Scientist: The target is 2-amino-4-hydroxy-6-hydroxymethyldihydropteridine pyrophosphokinase from Bacteroidota.
Target sequence: MVVQHKGYLLIGTNLGSRLENIRAATGAIRTFLGHVQHQSHIYETAAWGKTHQADFLNQAISIETHCTALETLHQIKQIEYLLGRKQDERWGPRVIDIDILLFDSINLESPLLTIPHAHMGSRRFVLEPLAEIAPDVIHPVTGRTIAEMLEDCTDKSKVTRLETAYQF
Starting binder, 64 residues: MTFDDLSDEDKGLGDEFFVKFYLDDYFRHFPGENSEDVTQEEIQSFLNKLWNIFKDWKKEKKAQ

A model of the two together, with the target as the first chain:
Amino acid sequence: MVVQHKGYLLIGTNLGSRLENIRAATGAIRTFLGHVQHQSHIYETAAWGKTHQADFLNQAISIETHCTALETLHQIKQIEYLLGRKQDERWGPRVIDIDILLFDSINLESPLLTIPHAHMGSRRFVLEPLAEIAPDVIHPVTGRTIAEMLEDCTDKSKVTRLETAYQF
Amino acid sequence: MTFDDLSDEDKGLGDEFFVKFYLDDYFRHFPGENSEDVTQEEIQSFLNKLWNIFKDWKKEKKAQ
């Protein structure tokens, strides 16, 4: 019997060719983690206080994987490294961020890995894309659906859904 | 305290630490890393050990 797990990830980027970064991250996730089942639209949020920085792009995805939560963390860190700016590692900011939002119904608290992701309930840029693909999923700590958490979210940050459809 | 609560400098050290341990195949040699029978308690224990290794490694890097 092959055991599969359901994971929800957030892919974020604000450097370089942002759309290509998300595309590359999705490709790597398919290669190293498993089947990408759903992808949200891409959402844009303002970079805090800097006019010469690009706004952040975020996309939520769901995956089906044979990897455990720990194996998923390992693969995510490898993907971030592979896609990062290796040539100038002392000076290069990270090109892509991949966060585990939810993994099955587990509740895991540790300094290195917290699932459900800490602070997701207070971050509109997380809840908007996640609610698009998983509105009825129950957050295992709050007991609320993702849609209810978005409704109750007090984060007033502007989050704009891009009209471009990105299926990677 | 969690990884996300670390300073930007310490987060950078943590990113380097994760790459180093992956490249050294540390997780592949730990008992239960590919087993579906690993309990949440065992995962917690492993993560706590890894956190302590990171803290010691961080002290060594900062002493340089």
């Amino acid at each position: 019997m092959v055991v599969q797990h359901k994971g929800y990830l957030l892919i974020g980027t604000n450097l370089g060719s942002r759309l290509e970064n998300i595309r590359a991250a999705t490709g790597a996730i398919r290669t190293f983690l498993g089947h990408v089942q759903h992808q949200s639209h891409i959402y844009e949020t303002a970079a805090w206080g800097k006019t010469h920085q690009a706004d952040f792009l975020n996309q939520a995805i769901s995956i089906e994987t044979h990897c455990t939560a720990l194996e998923t963390l390992h693969q995510i860190k490898q993907i971030e490294y592979l896609l990062g700016r290796k040539q100038d590692e002392r000076w290069g900011p990270r090109v892509i961020d991949i966060d585990i939002l939810l993994f099955d119904s587990i509740n895991l608290e540790s300094p290195l890995l917290t699932i459900p992701h800490a602070h997701m309930g207070s971050r509109r840029f997380v809840l908007e894309p996640l609610a698009e693909i998983a509105p009825d999923v129950i957050h295992p700590v709050t007991g609320r659906t993702i849609a209810e958490m978005l409704e109750d979210c007090t984060d007033k940050s502007k989050v704009t859904r891009l009209e471009t459809a990105y299926q990677f | 305290m969690t990884f996300d609560d670390l300073s930007d400098e310490d987060k950078g050290l943590g990113d380097e630490f994760f790459v180093k341990f992956y490249l050294d195949d540390y997780f592949r040699h730990f008992p239960g890393e590919n087993s579906e029978d690993v309990t949440q308690e065992e995962i917690q224990s492993f993560l706590n050990k890894l956190w302590n290794i990171f803290k010691d490694w961080k002290k060594e890097k900062k002493a340089q």
Both the complexes and the verdicts on binding are computed, not measured. The first candidate carries F18I and Q40A. Do these substitutions affect how the binder binds the target?

Colleague: They don't appear to: predicted binding stays about the same. F18, on the binder's first helix, lies against the target's K77 and L112. I18 keeps K77, loses L112 and picks up H74. Q40, on the third helix, only grazes N107 and L108, and A40 does the same. One greasy side chain replaces another at 18, which may be why little changes. The starting design remains the best design so far.

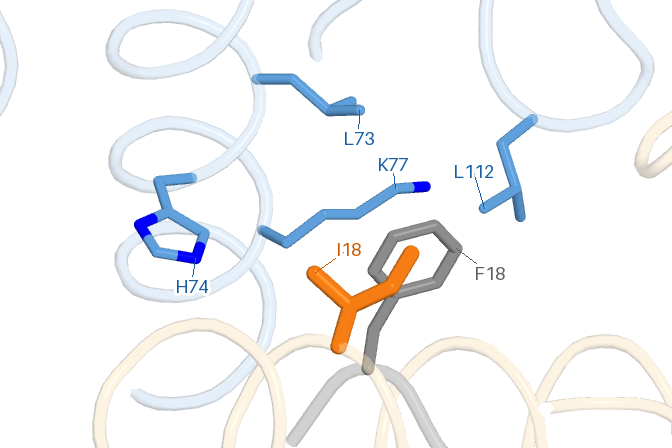
Close-up of F18I with target residues L73, H74, K77 and L112; old side chain gray, new one orange, target residues blue. Each close-up shows one of several predicted models, with close polar atoms joined by dashes; the description keeps to bonds found in a majority of the models.

Scientist: Next, Y22P and V38A together. How do they alter the interaction between binder and target?

Colleague: The interaction is enhanced, by prediction. Y22, in the loop after helix 1, rests on the target's H74; P22 has no steady contact. V38, in a later loop, touches nothing before or after. The whole binder shifts, though: M1 now meets P111, and T2 meets E109 and T114, while F3 loses its backbone pairing with P111. Proline may stiffen the loop, but the contacts don't settle it, and the two substitutions can't be separated. Both are carried forward.

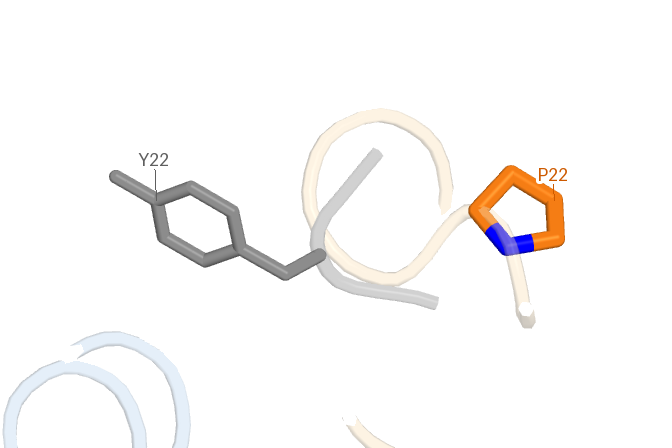
Close-up of Y22P, the old binder laid onto the new pose; no target residue is close enough to be drawn.

Scientist: Hypothetically, would L23Q, E36M, Q40L and L47Y make this binder worse at binding the target, or better?

Colleague: Much worse, in the predictions. The binder can no longer be placed reliably, so there are no new contacts to read. Before, L23 sits on the target's H74, E36 on V3, and Q40's side chain hydrogen-bonds to the backbone of N107. L47, on helix 3, nestles among L70, L108, S110 and L113. A larger, more polar tyrosine may fit poorly among those leucines, but four substitutions came together. None is kept.

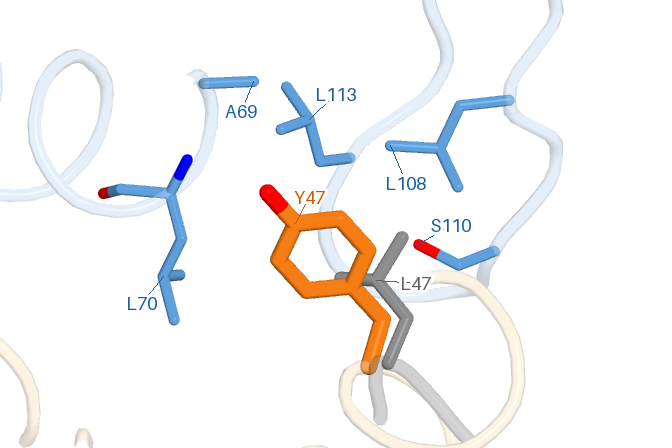
Close-up of L47Y with target residues A69, L70, L108, S110 and L113.

Scientist: Now D15I with Q44T. Where does that land relative to the best design so far?

Colleague: Above it, as modelled. D15, on helix 1, forms salt bridges with the target's K77 and R94. I15 gives those up and lies against E80, Y81 and R94 instead. On helix 3, Q44 loses its hydrogen bond to the backbone of E109, and T44 hardly makes contact. Meanwhile F3 regains its backbone pairing with P111 and reaches K77. Greasy contact with the ring of Y81 may repay the lost charge pairs, though the pair isn't split. Both substitutions stay.

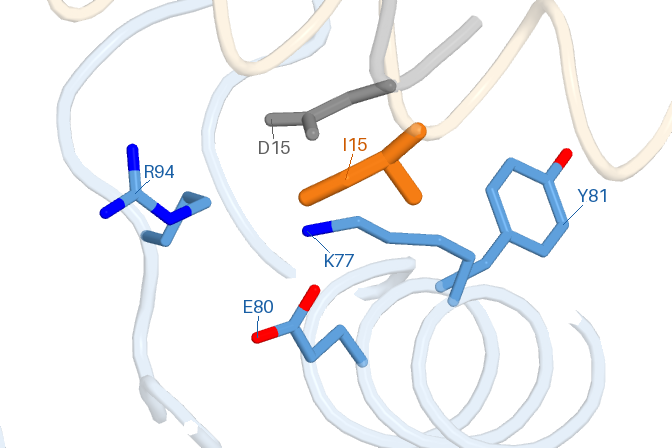
Close-up of D15I with target residues K77, E80, Y81 and R94.

Scientist: G12A, E16I, F18Y and F27L: describe the binding consequence.

Colleague: Decline, and a large one by prediction. F18 now touches the target's L73, H74, K77 and L112, and its backbone hydrogen-bonds with H74 and Q78. Y18 keeps only L73 and K77. On helix 2, F27 covers L70 and H74, while the smaller L27 just brushes L70, perhaps for want of size. A12 and I16, on helix 1, add only faint touches on G92 and R90. Blame can't be divided among the four, and the best design so far stands.

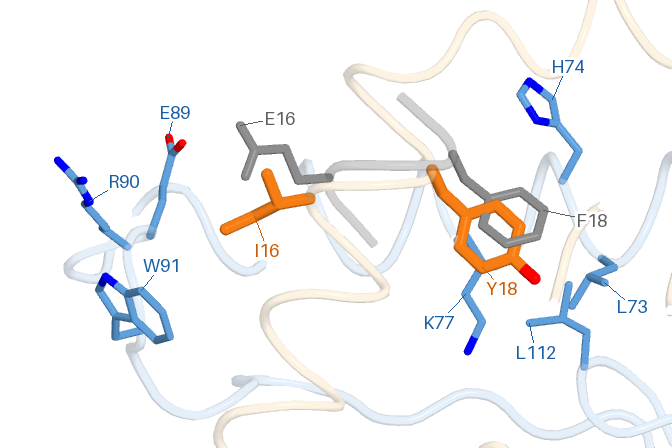
Close-up of F18Y and E16I with target residues L73, H74, K77, E89, R90, W91 and L112.

Scientist: Does the candidate with E9M and I15W retain, exceed or fall short of the binding of the best design so far?

Colleague: It falls short, in the predictions. E9, on helix 1, lies against the target's W91, and M9 barely reaches it. W15 does well on paper: it keeps E80, Y81 and R94, adds K77, and hydrogen-bonds with E80. Elsewhere, D4 loses a hydrogen bond with H117 and K11 comes off R94. Tryptophan's bulk may push neighbors aside, but E9M could equally be responsible. Neither is kept.

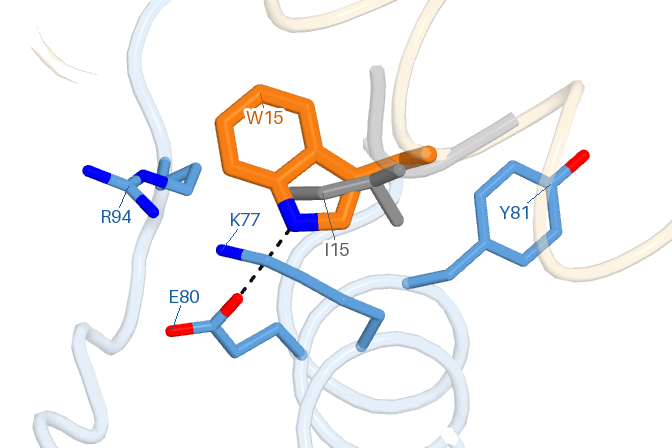
Close-up of I15W with target residues K77, E80, Y81 and R94.

Scientist: Tell me whether F18L plus L47Y affects how the binder binds.

Colleague: It seems to: predicted binding weakens greatly, and the binder has no dependable position on the target. F18 held L73, H74, K77 and L112, and L47 held S110, L112 and L113. Tyrosine's polar hydroxyl may again sit badly in L47's largely greasy surroundings. F18L changes at the same time, so that's only a suspicion. Neither goes forward.

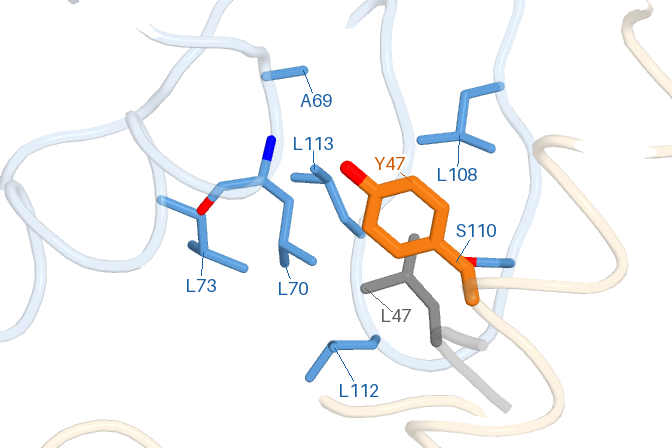
Close-up of L47Y with target residues A69, L70, L73, L108, S110, L112 and L113.

Scientist: How do E9F, F18D, E36Y and T44D alter the interaction?

Colleague: It is severely diminished, by prediction, and again the pose can't be trusted. What was there: E9 on the target's W91, F18 over L73 and L112, E36 against V3 with a hydrogen bond to H5, and T44 grazing L108 and E109. A charged aspartate at 18 would suit those two leucines badly, a likely contributor among four. All are dropped.

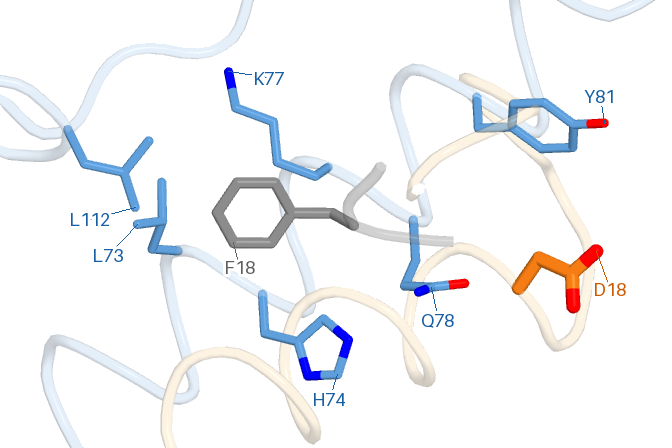
Close-up of F18D, the variant laid onto the earlier design's pose, with target residues L73, H74, K77, Q78, Y81 and L112.

Scientist: Would F18I, D25E, Q40D and L50M make it worse or better?

Colleague: Better, as computed. I18 keeps the target's L73, K77 and L112 and the backbone hydrogen bond with H74, but loses the one with Q78. Q40 only skimmed the surface. D40 settles on I106, N107 and L108, and its side chain hydrogen-bonds to the backbone of N107. M50, on helix 3, loosens from L112, and position 25, on helix 2, touches nothing either way. The new polar bond at 40 is the clearest gain, though not proven to be the cause. All four are carried forward.

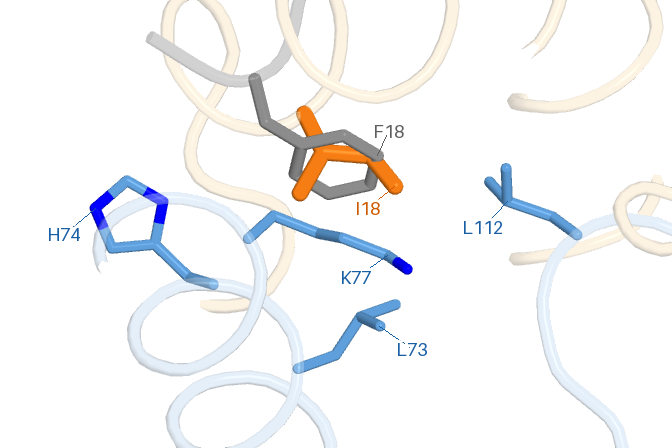
Close-up of F18I with target residues L73, H74, K77 and L112.

Scientist: I15V, I18L and L47F. Where does this one land?

Colleague: Far below the best design so far, in the predictions. V15 keeps K77 and Y81 but lets go of R94. L18 holds the same three target residues, yet its backbone bond with H74 is gone. F47 gains A69 and L108 and loses S110. Nearby, I43 comes off L70 and D40 off L108. The larger ring at 47 may be crowding its neighbors, but three substitutions share the result. None is kept.

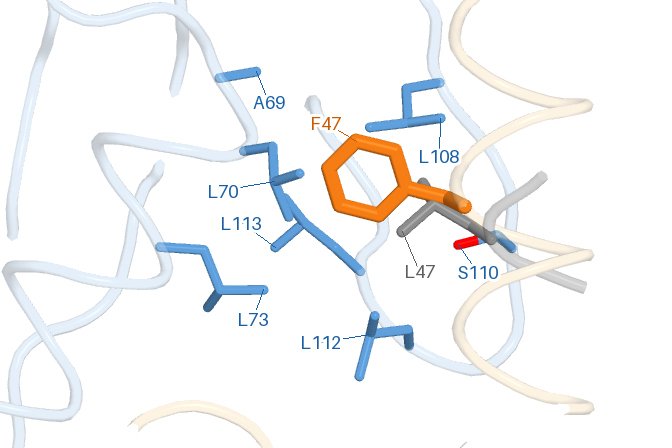
Close-up of L47F with target residues A69, L70, L73, L108, S110, L112 and L113.

Scientist: A verdict on F3Y, L23S, D40S and N48L?

Colleague: Decline, by prediction. Y3, near the binder's start, keeps K77 and the backbone pairing with P111, and even adds L112. The losses are elsewhere. S23 no longer touches the target, S40 loses the hydrogen bond to N107's backbone, and L48 trades a hydrogen bond with S110 for contact with P111. Lost polar bonds at 40 and 48 are a plausible reason. The four can't be ranked, and none is adopted.

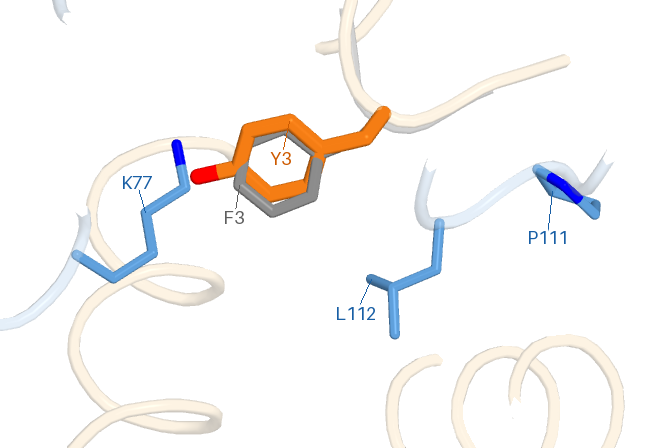
Close-up of F3Y with target residues K77, P111 and L112.

Scientist: Does T2N, F3W and F54M retain, exceed or fall short of the best design so far?

Colleague: It falls far short, as modelled, and the contacts don't explain why. N2 leaves P111 for T114 and A118. W3 keeps K77 and the backbone pairing with P111, and adds L112. M54, late in helix 3, just grazes L112, where F54 touched nothing. N34 even gains hydrogen bonds with T68 and E71. All three are set aside.

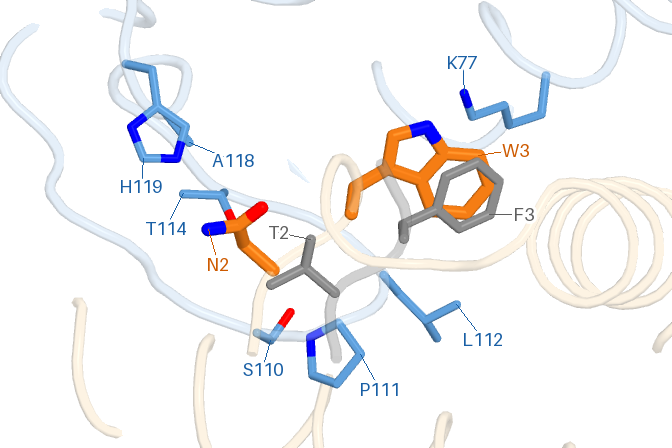
Close-up of F3W and T2N with target residues K77, S110, P111, L112, T114, A118 and H119.

Scientist: Do K11L and L47I affect binding?

Colleague: They seem to: predicted binding weakens greatly, with no reliable placement left. K11, on helix 1, lies along the target's R94 despite their like charges. L47 contacts L70, S110, L112 and L113. Isoleucine is about as large and greasy as leucine, and losing K11 removes a repulsion, so nothing in the old contacts accounts for so large a drop. Neither is kept.

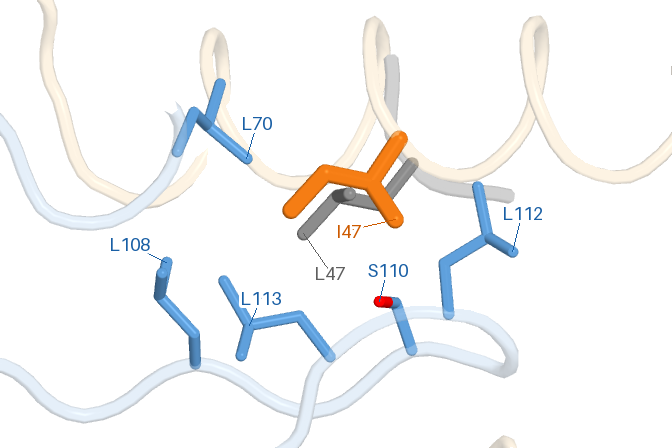
Close-up of L47I with target residues L70, L108, S110, L112 and L113.

Scientist: How do I18Y, N48Y and W51V alter the interaction?

Colleague: It is greatly diminished, by prediction, and the pose is lost. I18 had L73, K77 and L112, N48 had a hydrogen bond with S110, and W51, on helix 3, covered P111 and L112. Valine is far smaller than tryptophan and probably can't cover that patch, though the two tyrosines may matter as much. The best design so far is unchanged.

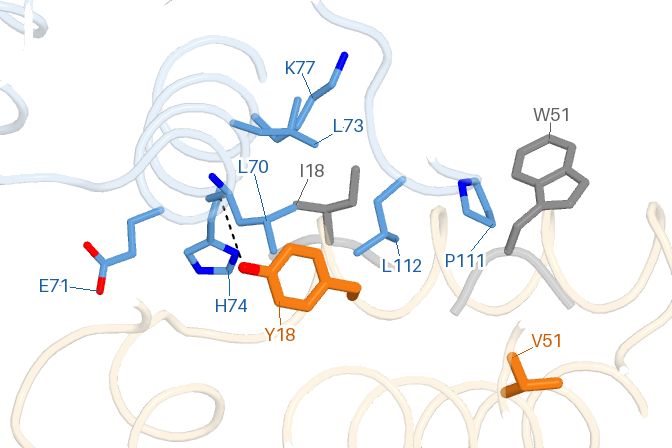
Close-up of I18Y and W51V with target residues L70, E71, L73, H74, K77, P111 and L112.

Scientist: Would I15P with D24R make this binder worse or better?

Colleague: Much worse, as computed. The binder shifts, and neither P15 nor R24 has steady target contact. I15 had covered K77, Y81 and R94. D24, on helix 2, had rested on L70 and E71, even with E71's like charge nearby. F3 also loses K77 and its backbone pairing with P111. Proline within a helix tends to disrupt it, a likely cause here, but D24R isn't ruled out. Both are dropped.

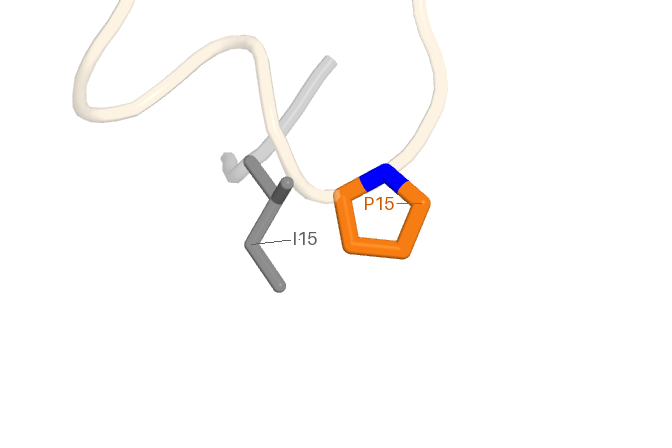
Close-up of I15P, the old binder laid onto the new pose; no target residue is close enough to be drawn.

Scientist: K11I, G12L, I18R and P22F: where does that land?

Colleague: Far below the best design so far, in the predictions, with no trustworthy pose. K11 had lain on R94, I18 on L73, K77 and L112, and P22 on H74, while G12 touched nothing. Arginine at 18 would bring a positive charge toward the target's K77, which probably hurts. With four substitutions, that stays a guess, and none is retained.

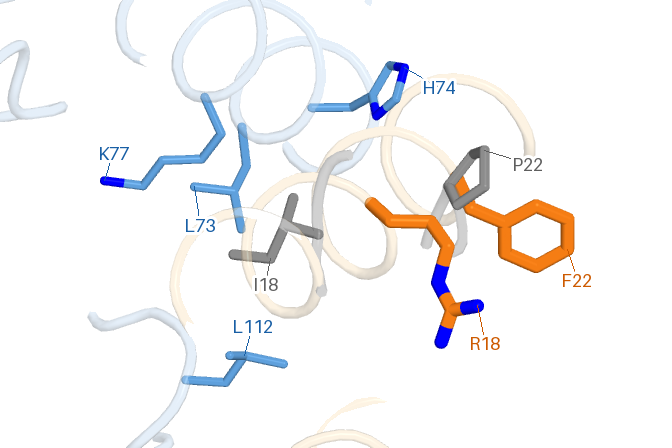
Close-up of I18R and P22F, the variant laid onto the earlier design's pose, with target residues L73, H74, K77 and L112.

Scientist: T2N, F3W and P31R?

Colleague: Improvement, by prediction. N2 swaps P111 for A118 and a hydrogen bond with H119. W3 keeps K77 and the backbone pairing with P111, and its larger ring system also covers L112, a plausible gain. R31, on helix 2, touches nothing, as P31 did. T2N and F3W also appeared beside F54M, where binding fell, so they aren't harmful in every setting. Whether F54M did the damage or P31R helps here is open. All three are carried forward.

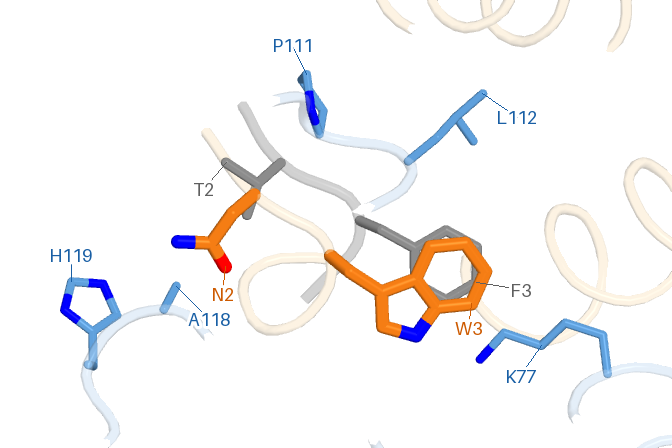
Close-up of F3W and T2N with target residues K77, P111, L112, A118 and H119.

Scientist: Does E9D with F27H retain, exceed or fall short?

Colleague: It falls far short, as modelled. D9 loses W91 altogether, perhaps because aspartate is shorter than glutamate. H27 still rests on L70. Further off, D4 loses its salt bridge with R123, and E36 comes away from V3. The two substitutions aren't separated, and neither is kept.

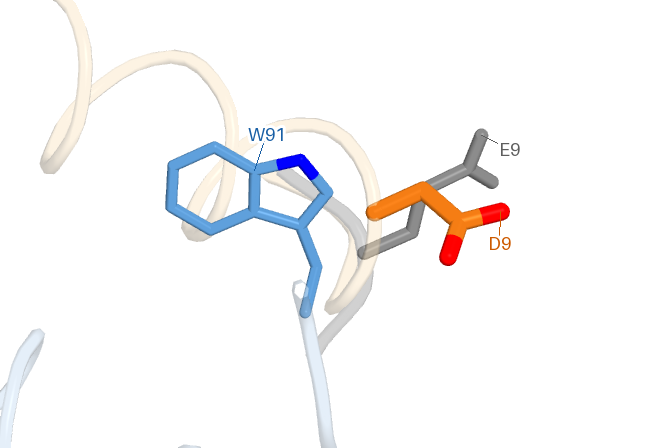
Close-up of E9D with target residue W91.

Scientist: And E9F, V19N, L23F and D40V: do they affect binding?

Colleague: They seem to: predicted binding weakens. F9 scarcely meets W91. V19, on helix 1, covers K77, Q78 and Y81; N19 hydrogen-bonds to the backbone of K77 and Q78 but touches only Q78 otherwise. F23 makes firmer contact with L70, L73 and L112. V40 keeps L108 but can't replace D40's hydrogen bond to N107's backbone, a likely cost. None is adopted.

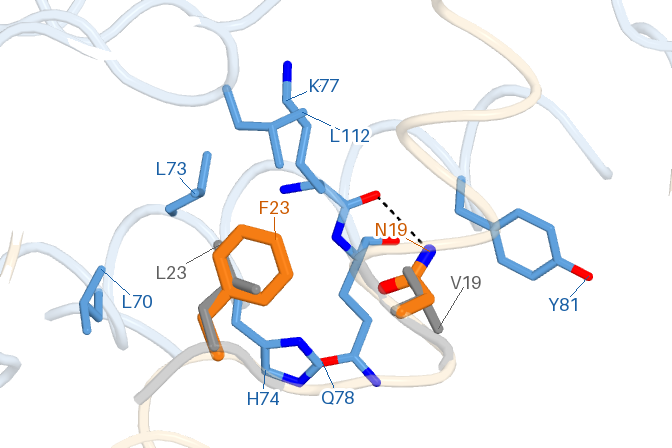
Close-up of V19N and L23F with target residues L70, L73, H74, K77, Q78, Y81 and L112.

Scientist: Which design ends up on top?

Colleague: The one that gained T2N, F3W and P31R, which also carries every substitution kept before it. It is predicted to bind far better than the starting design.
Final sequence: MNWDDLSDEDKGLGIEFIVKFPLDEYFRHFRGENSEDATDEEITSFLNKMWNIFKDWKKEKKAQ

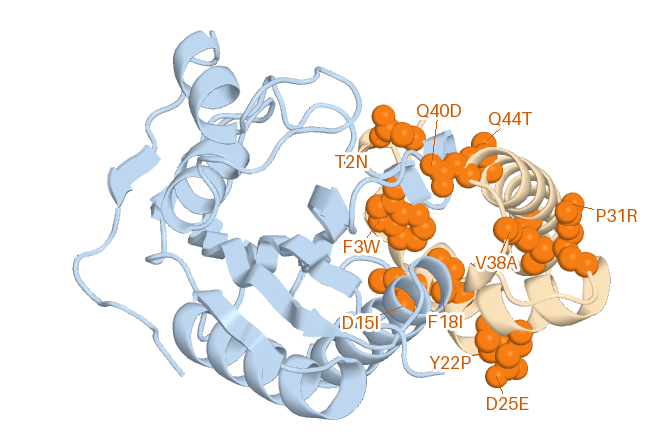
The whole final complex, target pale blue and binder pale orange, with side chains that differ from the start as orange spheres.

Scientist: So what does this target want from a binder?

Colleague: The predictions favor a greasy core with polar contacts around it. At 47, keep leucine against L70, S110 and L113: tyrosine, phenylalanine and isoleucine all came in candidates that fell far, though always with company. At 18, isoleucine serves against L73 and K77, while leucine, tyrosine, aspartate and arginine appear only in losing sets. At 15, isoleucine on K77 and Y81 is favored over the original aspartate; tryptophan, valine and proline fared worse in combination. Keep W51 over P111 and L112, and F27 on L70.

Around that core, aspartate at 40 suits the backbone of N107, and serine or valine there lose that bond. Glutamate at 9 is the safest partner for W91, since methionine, phenylalanine and aspartate all loosen that contact. N48 pairs with S110, and E36 with H5. At the binder's start, W3 covers K77 and L112, and N2 reaches H119.

What to avoid is charge or extra polarity against the leucines, proline inside helix 1, and small side chains where a large one covers the surface. Most substitutions were tried in groups, so these are leanings from predictions, not settled rules.